Designing a minibinder against a teleost B30.2/SPRY domain

A protein surface that mixes exposed aromatic rings with charged side chains poses a double problem. A binder has to cover the rings with something nonpolar, yet any charged or polar group it strips of water needs a new partner. The site here, formed mostly by loops, was such a surface, on a B30.2/SPRY domain-containing protein from teleost fish. All structures and binding outcomes described here were computed, and none was measured.

The target sequence was: NTLEFVKYACELTLDTNTAHRQLELSDNNRKVTVRTDEQPYPDCPDRFDFWCQVLCTDGLSTAGRFYWEVEREGVVHIAVTYKGIERKGEYDDVCLGRNDQSWSLRCSDDNCSLRHNNKRTSIYVPSTRRVGVYLDWPAGTLSFYKVSSDRLRHLHTVRTTFTEPLFPAFKIKPGQLNSSVLPSTTPV

The starting design, a 65-residue minibinder, was: MSRDEERERRKRVLRRAWSMVKKGGDPDSIRQYVKNNGLPPFPEGMSRAEFKRALHDLLVDVLED

Computed backbone of the complex, before any changes:
Amino acid sequence: NTLEFVKYACELTLDTNTAHRQLELSDNNRKVTVRTDEQPYPDCPDRFDFWCQVLCTDGLSTAGRFYWEVEREGVVHIAVTYKGIERKGEYDDVCLGRNDQSWSLRCSDDNCSLRHNNKRTSIYVPSTRRVGVYLDWPAGTLSFYKVSSDRLRHLHTVRTTFTEPLFPAFKIKPGQLNSSVLPSTTPV
Amino acid sequence: MSRDEERERRKRVLRRAWSMVKKGGDPDSIRQYVKNNGLPPFPEGMSRAEFKRALHDLLVDVLED
């Protein structure tokens, strides 16, 4: 029931300073698409330089509850991370879901799986193009839902103790033509 | 060799190839290195940018597996 989450809806903006150069931001930094040609982004300490990842601009406060939806095409990862995640190189401590800084839901046309600390949990639910994400920071829960025609189907809940503000983040599998993520500002 | 050992070997070969790219290595030399170590060679005739992209995408895929 999406009505319970409407009051927690939040608007997400992607941070161009963190985006890998294969990632094009559009729609006022609300859509990210992997492209063949690299974007002319300058080098900077915050930019991912190997994994095709981007963070949102603002961290979600430690006192709140937040809901957002993500529409995807292609294989994408829908994640949250602490700001201090590493940025450079081909290492696990940079890759969303492969370290203790981040939690990531990988979604394809066939399935979803959650990854944290490089441990994978398969989710046996039909694939979805629109995913709802609910963060209850004080409660230590991060929940994912399949969104269909204003209905939510629970996919998975992470239960943990969060210690810092969480930044929504995305990774897009390279080499897939026109794969993209569009974080929604309004629940369906 | 087990499936896990072969996967780790592929990762080592591709990570080294990536290191060569980062150091400005010649694509033809890197392609030969990959072939000599038992992996399918990249197509000939790629520009430096094309080769870097192809190797990057393959390494990402192998590491994410």

In the starting model, the binder's third helix lay across the target's Phe50, Trp51 and Pro174, with polar contacts on either side, while its first helix reached Phe50 and Glu90. Each variant carried one mutation and was compared with the reference, meaning the best design up to that point.

The first variant put glycine in place of Arg53, in the binder's third helix, and the modelled interface was essentially unchanged. The arginine had rested against the target's Gln22 and Thr36 and hydrogen-bonded to the backbone of Arg35 and Thr36. Glycine, with no side chain, kept no lasting contact. This suggested that the arginine's contacts were dispensable, perhaps because exposed hydrogen bonds compete with water. The starting design remained the reference.

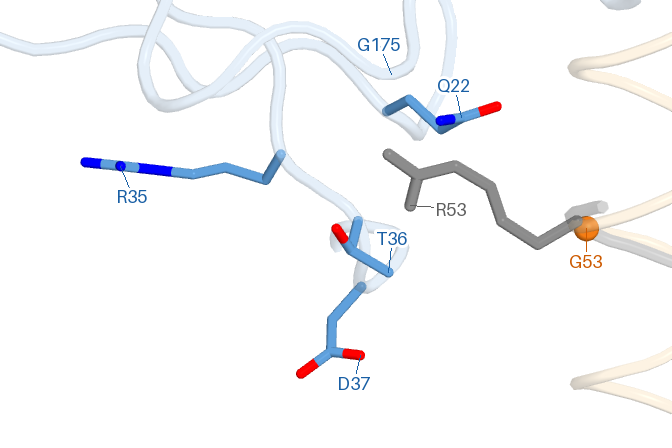
Glycine in place of binder Arg53 near target Gln22, Arg35 and Thr36, with the old side chain gray, the new residue orange and the target's residues blue. In every panel, a dashed line is a polar contact in that particular model; only those that persist from model to model count as bonds in the text.

Alanine in place of the same Arg53 gave a predicted loss and was not kept. Like glycine, it gave up the contacts with the target's Gln22, Arg35 and Thr36 and formed no stable replacements. Alanine ordinarily suits a helix better than glycine does, so neither helix propensity nor the contacts explained why it fared worse.

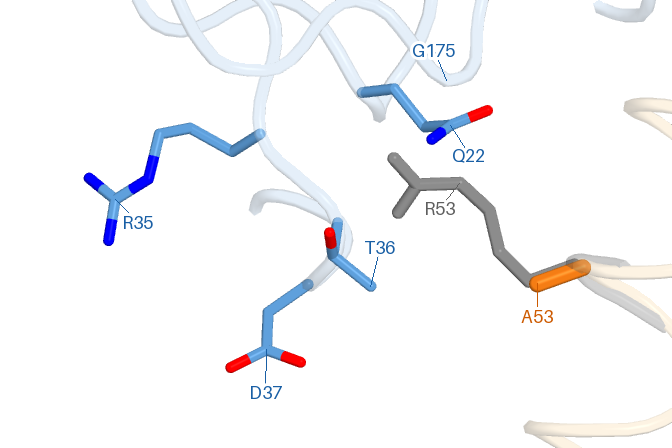
Alanine in place of binder Arg53, with target Gln22, Arg35, Thr36 and Asp37.

With isoleucine in place of Asp65, the binder's last residue, the modelled interface deteriorated sharply. The aspartate had only grazed the target's Arg98 and Arg120, and the variant could not be placed on the target with any confidence. A negative charge near these arginines may have helped even without close contact, since electrostatic attraction acts over a distance. The aspartate was retained.

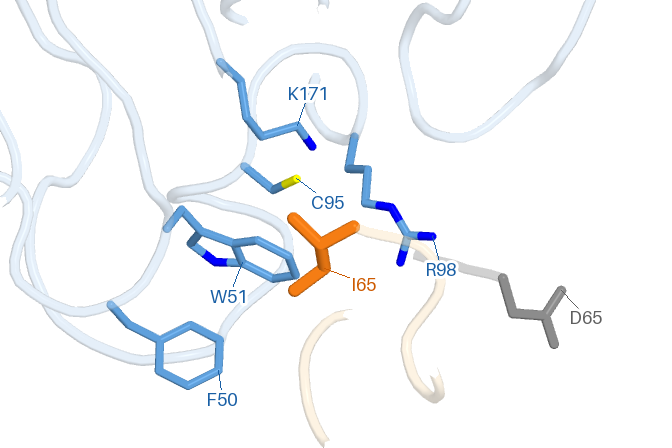
Isoleucine in place of binder Asp65, overlaid on the reference pose, with target Trp51, Arg98 and Lys171.

Tyrosine in place of His56, in the third helix, made the modelled interaction weaker. The histidine had lain against the target's Phe50 and Pro174 while hydrogen-bonding to Gln22 and to the Phe50 backbone. Tyrosine preserved the packing and the backbone bond but lost the bond to Gln22, and the binder's Asp57 slipped off Pro174. The larger ring probably could not reproduce the geometry of imidazole, whose nitrogens can bond in different directions. Histidine stayed.

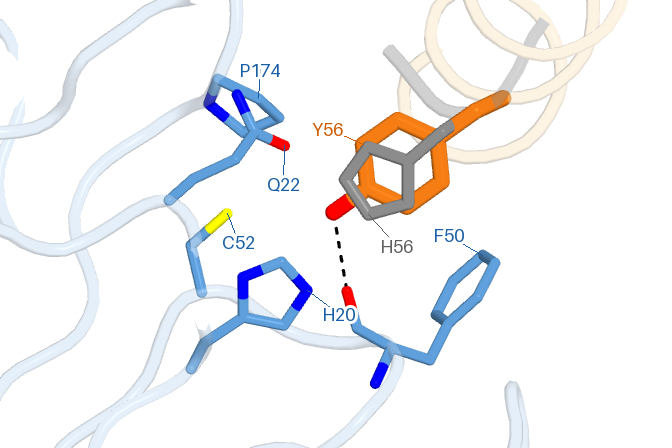
Tyrosine in place of binder His56, among target Gln22, Phe50 and Pro174.

A large predicted loss followed from tyrosine in place of Glu64, at the end of the third helix. The glutamate had leaned on the target's Trp51, formed a salt bridge with Lys171 and hydrogen-bonded through its own backbone to Arg98. Tyrosine touched Trp51, His77, Lys171 and Lys173, but the salt bridge and backbone bond were gone. Elsewhere, the binder's Asp65 paired with Arg98, and Trp18 gained a contact with the target's Glu90 as Leu63 lost its own. Broader packing apparently could not replace polar pairing in this basic patch, and the mutation was dropped.

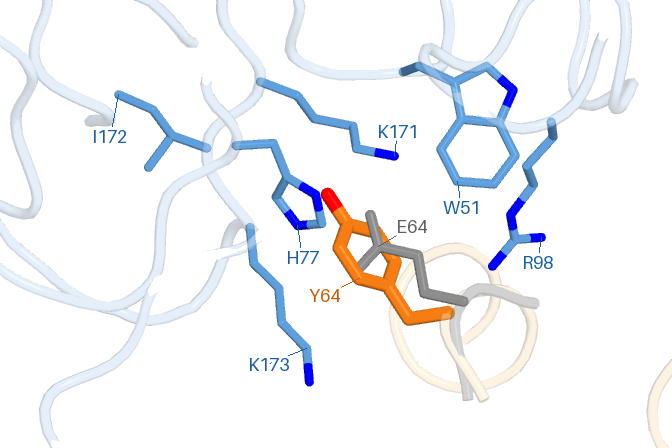
Tyrosine in place of binder Glu64, with target Trp51, His77, Arg98, Lys171 and Lys173.

Valine in place of His56 left the modelled interaction much weaker and was also discarded. Of the histidine's contacts, only the packing against the target's Phe50 survived. The binder's Arg53 no longer rested on Thr36, nor Asp57 on Pro174, although Trp18 gained packing and a hydrogen bond with Glu90. Valine is short and has no polar side-chain atoms, which plausibly made it a poorer substitute than tyrosine.

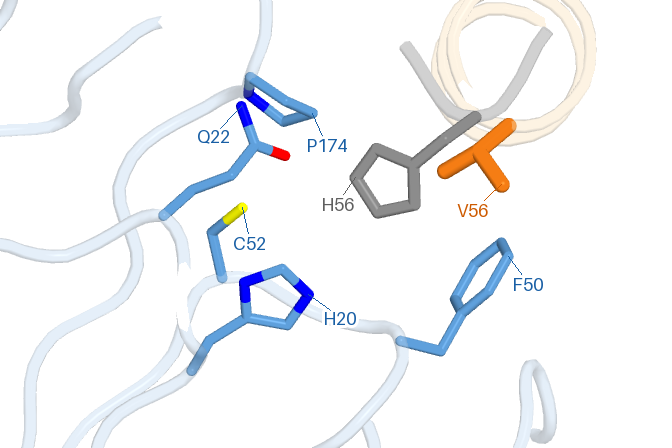
Valine in place of binder His56, beside target Gln22, Phe50 and Pro174.

Lysine in place of Arg53 produced neither a predicted gain nor a predicted loss. It still lay against the target's Thr36, but the Gln22 contact and the hydrogen bonds to the target backbone disappeared, and the binder's Leu63 moved off Glu90. As with glycine, the arginine's hydrogen bonds seemed not to be essential. The reference did not change.

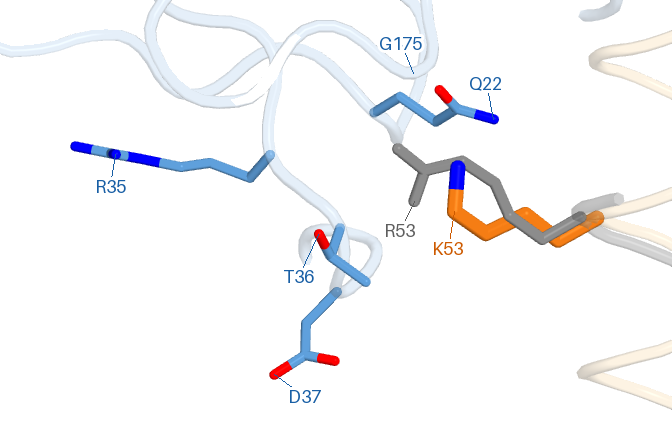
Lysine in place of binder Arg53, with target Gln22, Arg35, Thr36 and Asp37.

The modelled interface deteriorated severely with leucine in place of His56. No reliable binding arrangement emerged, so there were no new contacts to compare with the histidine's hold on the target's Gln22, Phe50 and Pro174. Leucine is close to histidine in size, but its side chain cannot hydrogen-bond. Taken with tyrosine and valine, it suggested that this position needed a flat, polar ring, and histidine was again retained.

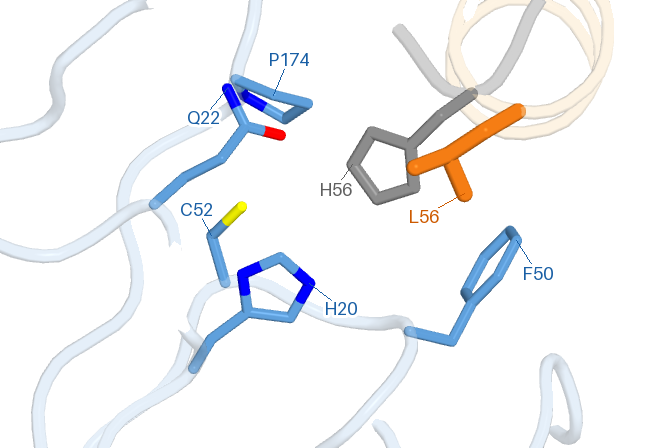
Leucine in place of binder His56, with target His20, Gln22, Phe50 and Pro174.

Glutamate in place of Leu59, also in the third helix, brought a large predicted loss. The leucine had covered part of the target's Phe50, whereas the variant settled into no trustworthy pose. A carboxylate is costly to remove from water and gains little from the face of a phenyl ring, and repulsion from the target's nearby Glu90 may have added to the cost. Leucine stayed.

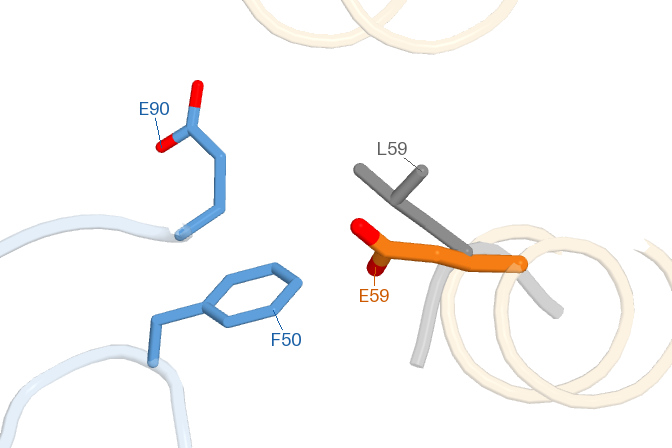
Glutamate in place of binder Leu59, overlaid on the reference pose, with target Phe50 and Glu90.

With glutamate in place of Asp57, the modelled interface improved. The aspartate, in the third helix, had touched only the target's Pro174. Glutamate, with the same charge and one more methylene group, reached Gly175 as well, while the binder's Arg53 gave up its hydrogen bond to the Thr36 backbone. The longer side chain may have fitted this target loop better, and glutamate also favors a helix more than aspartate does. This variant became the reference.

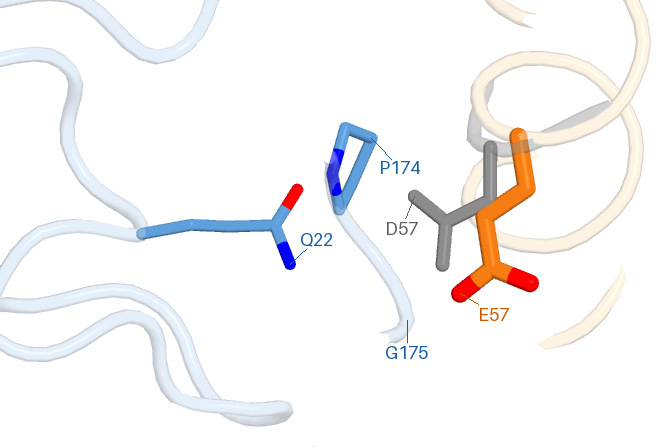
Glutamate in place of binder Asp57, with target Gln22, Pro174 and Gly175.

Phenylalanine in place of Val21, in the binder's first helix, made the modelled interaction stronger. Neither residue touched the target consistently, so the contacts did not explain the gain. The larger side chain might have improved packing within the binder and steadied its binding face, but that was conjecture. The mutation was carried forward with Glu57 as the new reference.

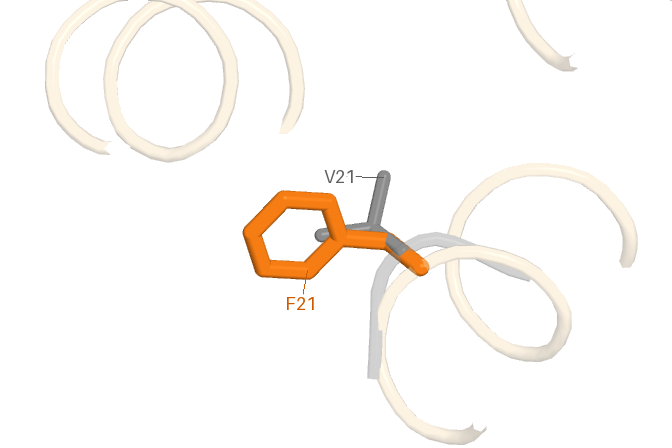
Phenylalanine in place of binder Val21, with no target residue near enough to be drawn.

Tyrosine in place of Glu64, repeated on this new reference, gave a large predicted loss and was set aside. The ring lay against the target's Trp51, His77 and Lys171, and this time the backbone hydrogen bond to Arg98 survived. The salt bridge to Lys171 was missing from both tyrosine variants, which pointed to the lost negative charge as the likelier cause, though the ring's bulk could also have mattered.

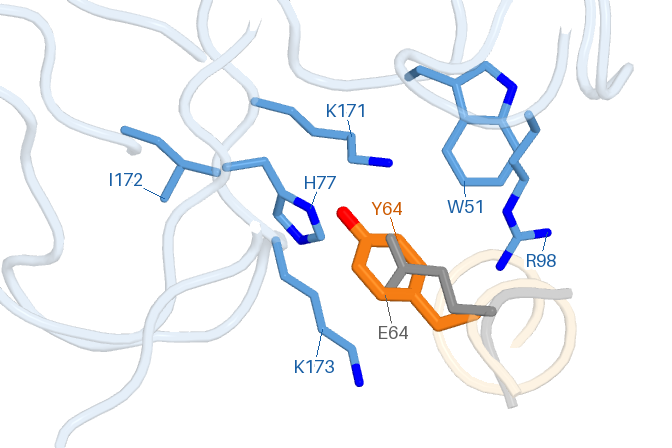
Tyrosine in place of Glu64 in the binder carrying Phe21 and Glu57, with target Trp51, His77, Arg98 and Lys171.

Leucine in place of Met46 left the modelled interaction about as strong as before. This position sat in a binder loop and had no sustained contact with the target in either form. One nonpolar side chain replaced another of similar size, which presumably disturbed little. The mutation was not adopted.

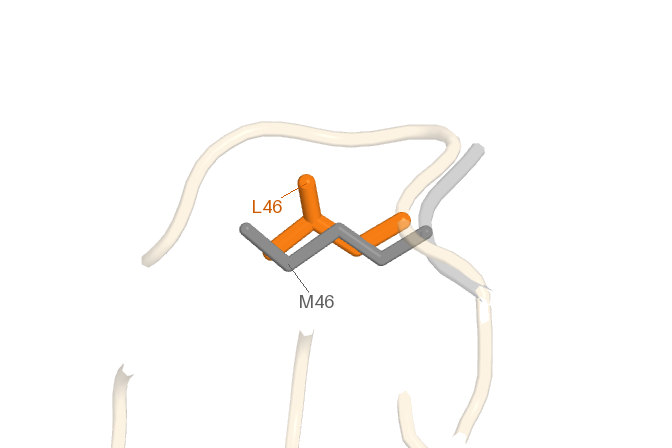
Leucine in place of binder Met46, with no target residue close enough to show.

For leucine in place of Arg53, the outcome was a predicted loss. In the current reference, the arginine rested on the target's Thr36 and formed a salt bridge with Asp37. Leucine packed against Gln22 and Thr36 but could not pair with the aspartate. Lost charge alone was an incomplete explanation, since glycine had earlier been tolerated. The pattern was that both nonpolar side chains, alanine and leucine, did poorly in this polar corner. Arginine stayed.

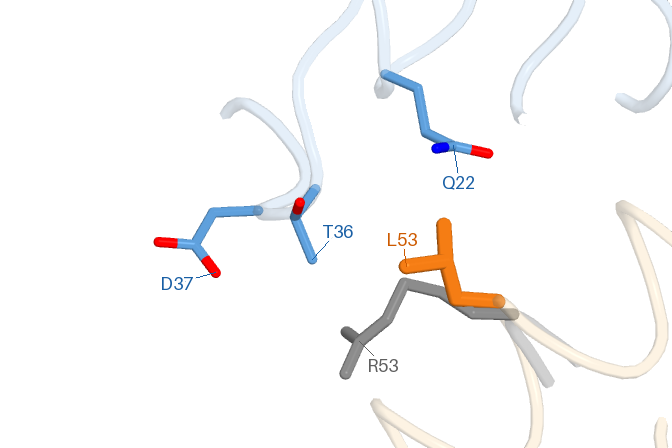
Leucine in place of binder Arg53, with target Gln22, Thr36 and Asp37.

Leucine in place of Trp18, in the first helix, made the modelled interaction far weaker. Both side chains touched the target's Phe50, but in the variant the salt bridge to the target's Glu90 passed from the binder's Lys22 to its Arg15. The broad indole ring probably covered Phe50 more fully and helped position the helix, so keeping a contact was not the same as keeping its quality. Tryptophan was retained.

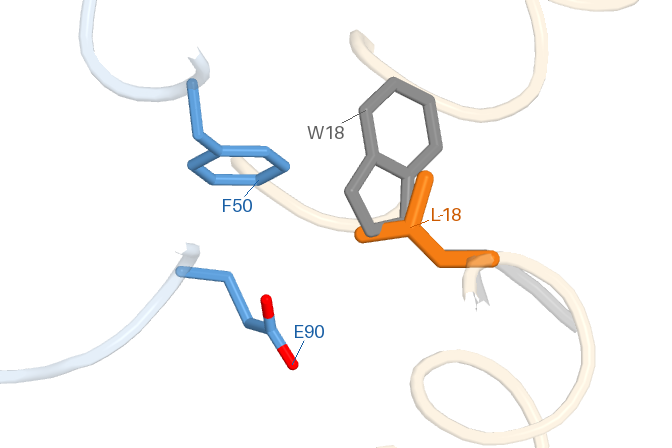
Leucine in place of binder Trp18, with target Phe50 and Glu90.

The modelled interface held steady with lysine in place of Gly25. Neither residue engaged the target in any lasting way from this binder loop, and the added charge probably just faced water. The reference was unchanged.

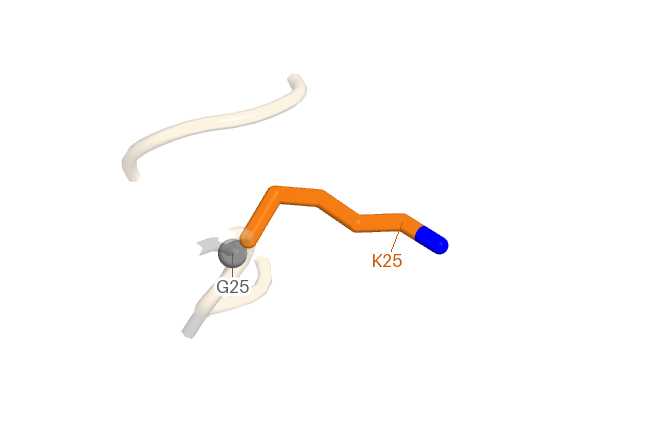
Lysine in place of binder Gly25, with no target residue within drawing range.

Aspartate in place of Asn36, in the binder's second helix, made no appreciable difference to the modelled interaction. The two residues are nearly the same shape, and neither made a persistent target contact, so the new charge apparently had little to act on. It was not carried forward.

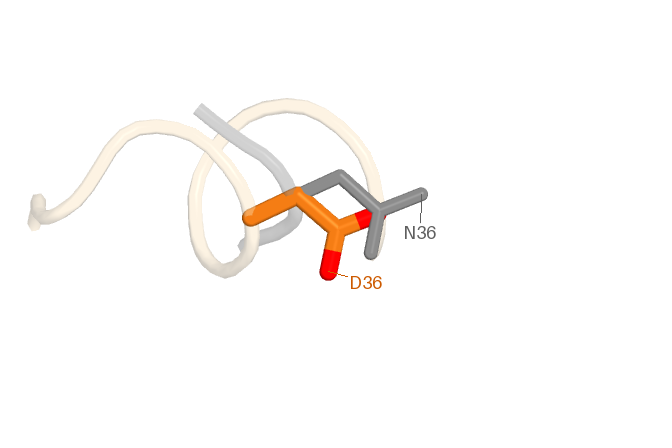
Aspartate in place of binder Asn36, with no target residue near enough to appear.

The best design overall therefore had phenylalanine in place of Val21 and glutamate in place of Asp57. Its interface was predicted with confidence and was a predicted gain over the start. Its sequence was: MSRDEERERRKRVLRRAWSMFKKGGDPDSIRQYVKNNGLPPFPEGMSRAEFKRALHELLVDVLED

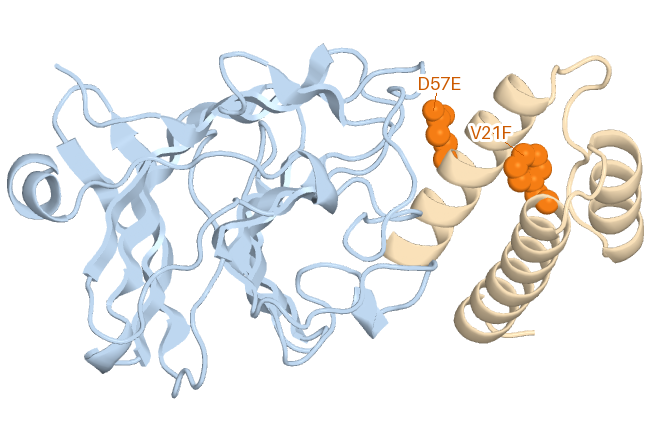
The whole final complex, with the target pale blue, the binder pale orange and the changed side chains, Phe21 and Glu57, as orange spheres.

Against this target, the predictions favored a well-covered aromatic center ringed by matched polar groups. The binder's Trp18, Leu59, Val60 and Leu63 covered the target's Phe50, with the last two also reaching Trp51. Position 18 preferred the large ring to leucine, and position 59 preferred leucine to a negative charge, while positions 60 and 63 went untested. Position 56 favored histidine, which combined packing on Phe50 and Pro174 with hydrogen bonds to Gln22 and the Phe50 backbone.

At the rim, the models favored acidic binder residues at positions 64 and 65, toward the target's Lys171 and Arg98, and glutamate over aspartate at 57, beside Pro174. Untested salt bridges joined the binder's Lys22, Lys52 and Asp61 to the target's Glu90, Glu38 and Lys173, respectively. Position 53 accepted arginine, lysine or glycine, and phenylalanine was favored at 21 without a steady target contact. The changes to avoid, by these predictions, were shrinking Trp18, putting an acid against Phe50, replacing His56, placing nonpolar side chains at 53, and trading the binder's terminal acidic residues for uncharged bulk.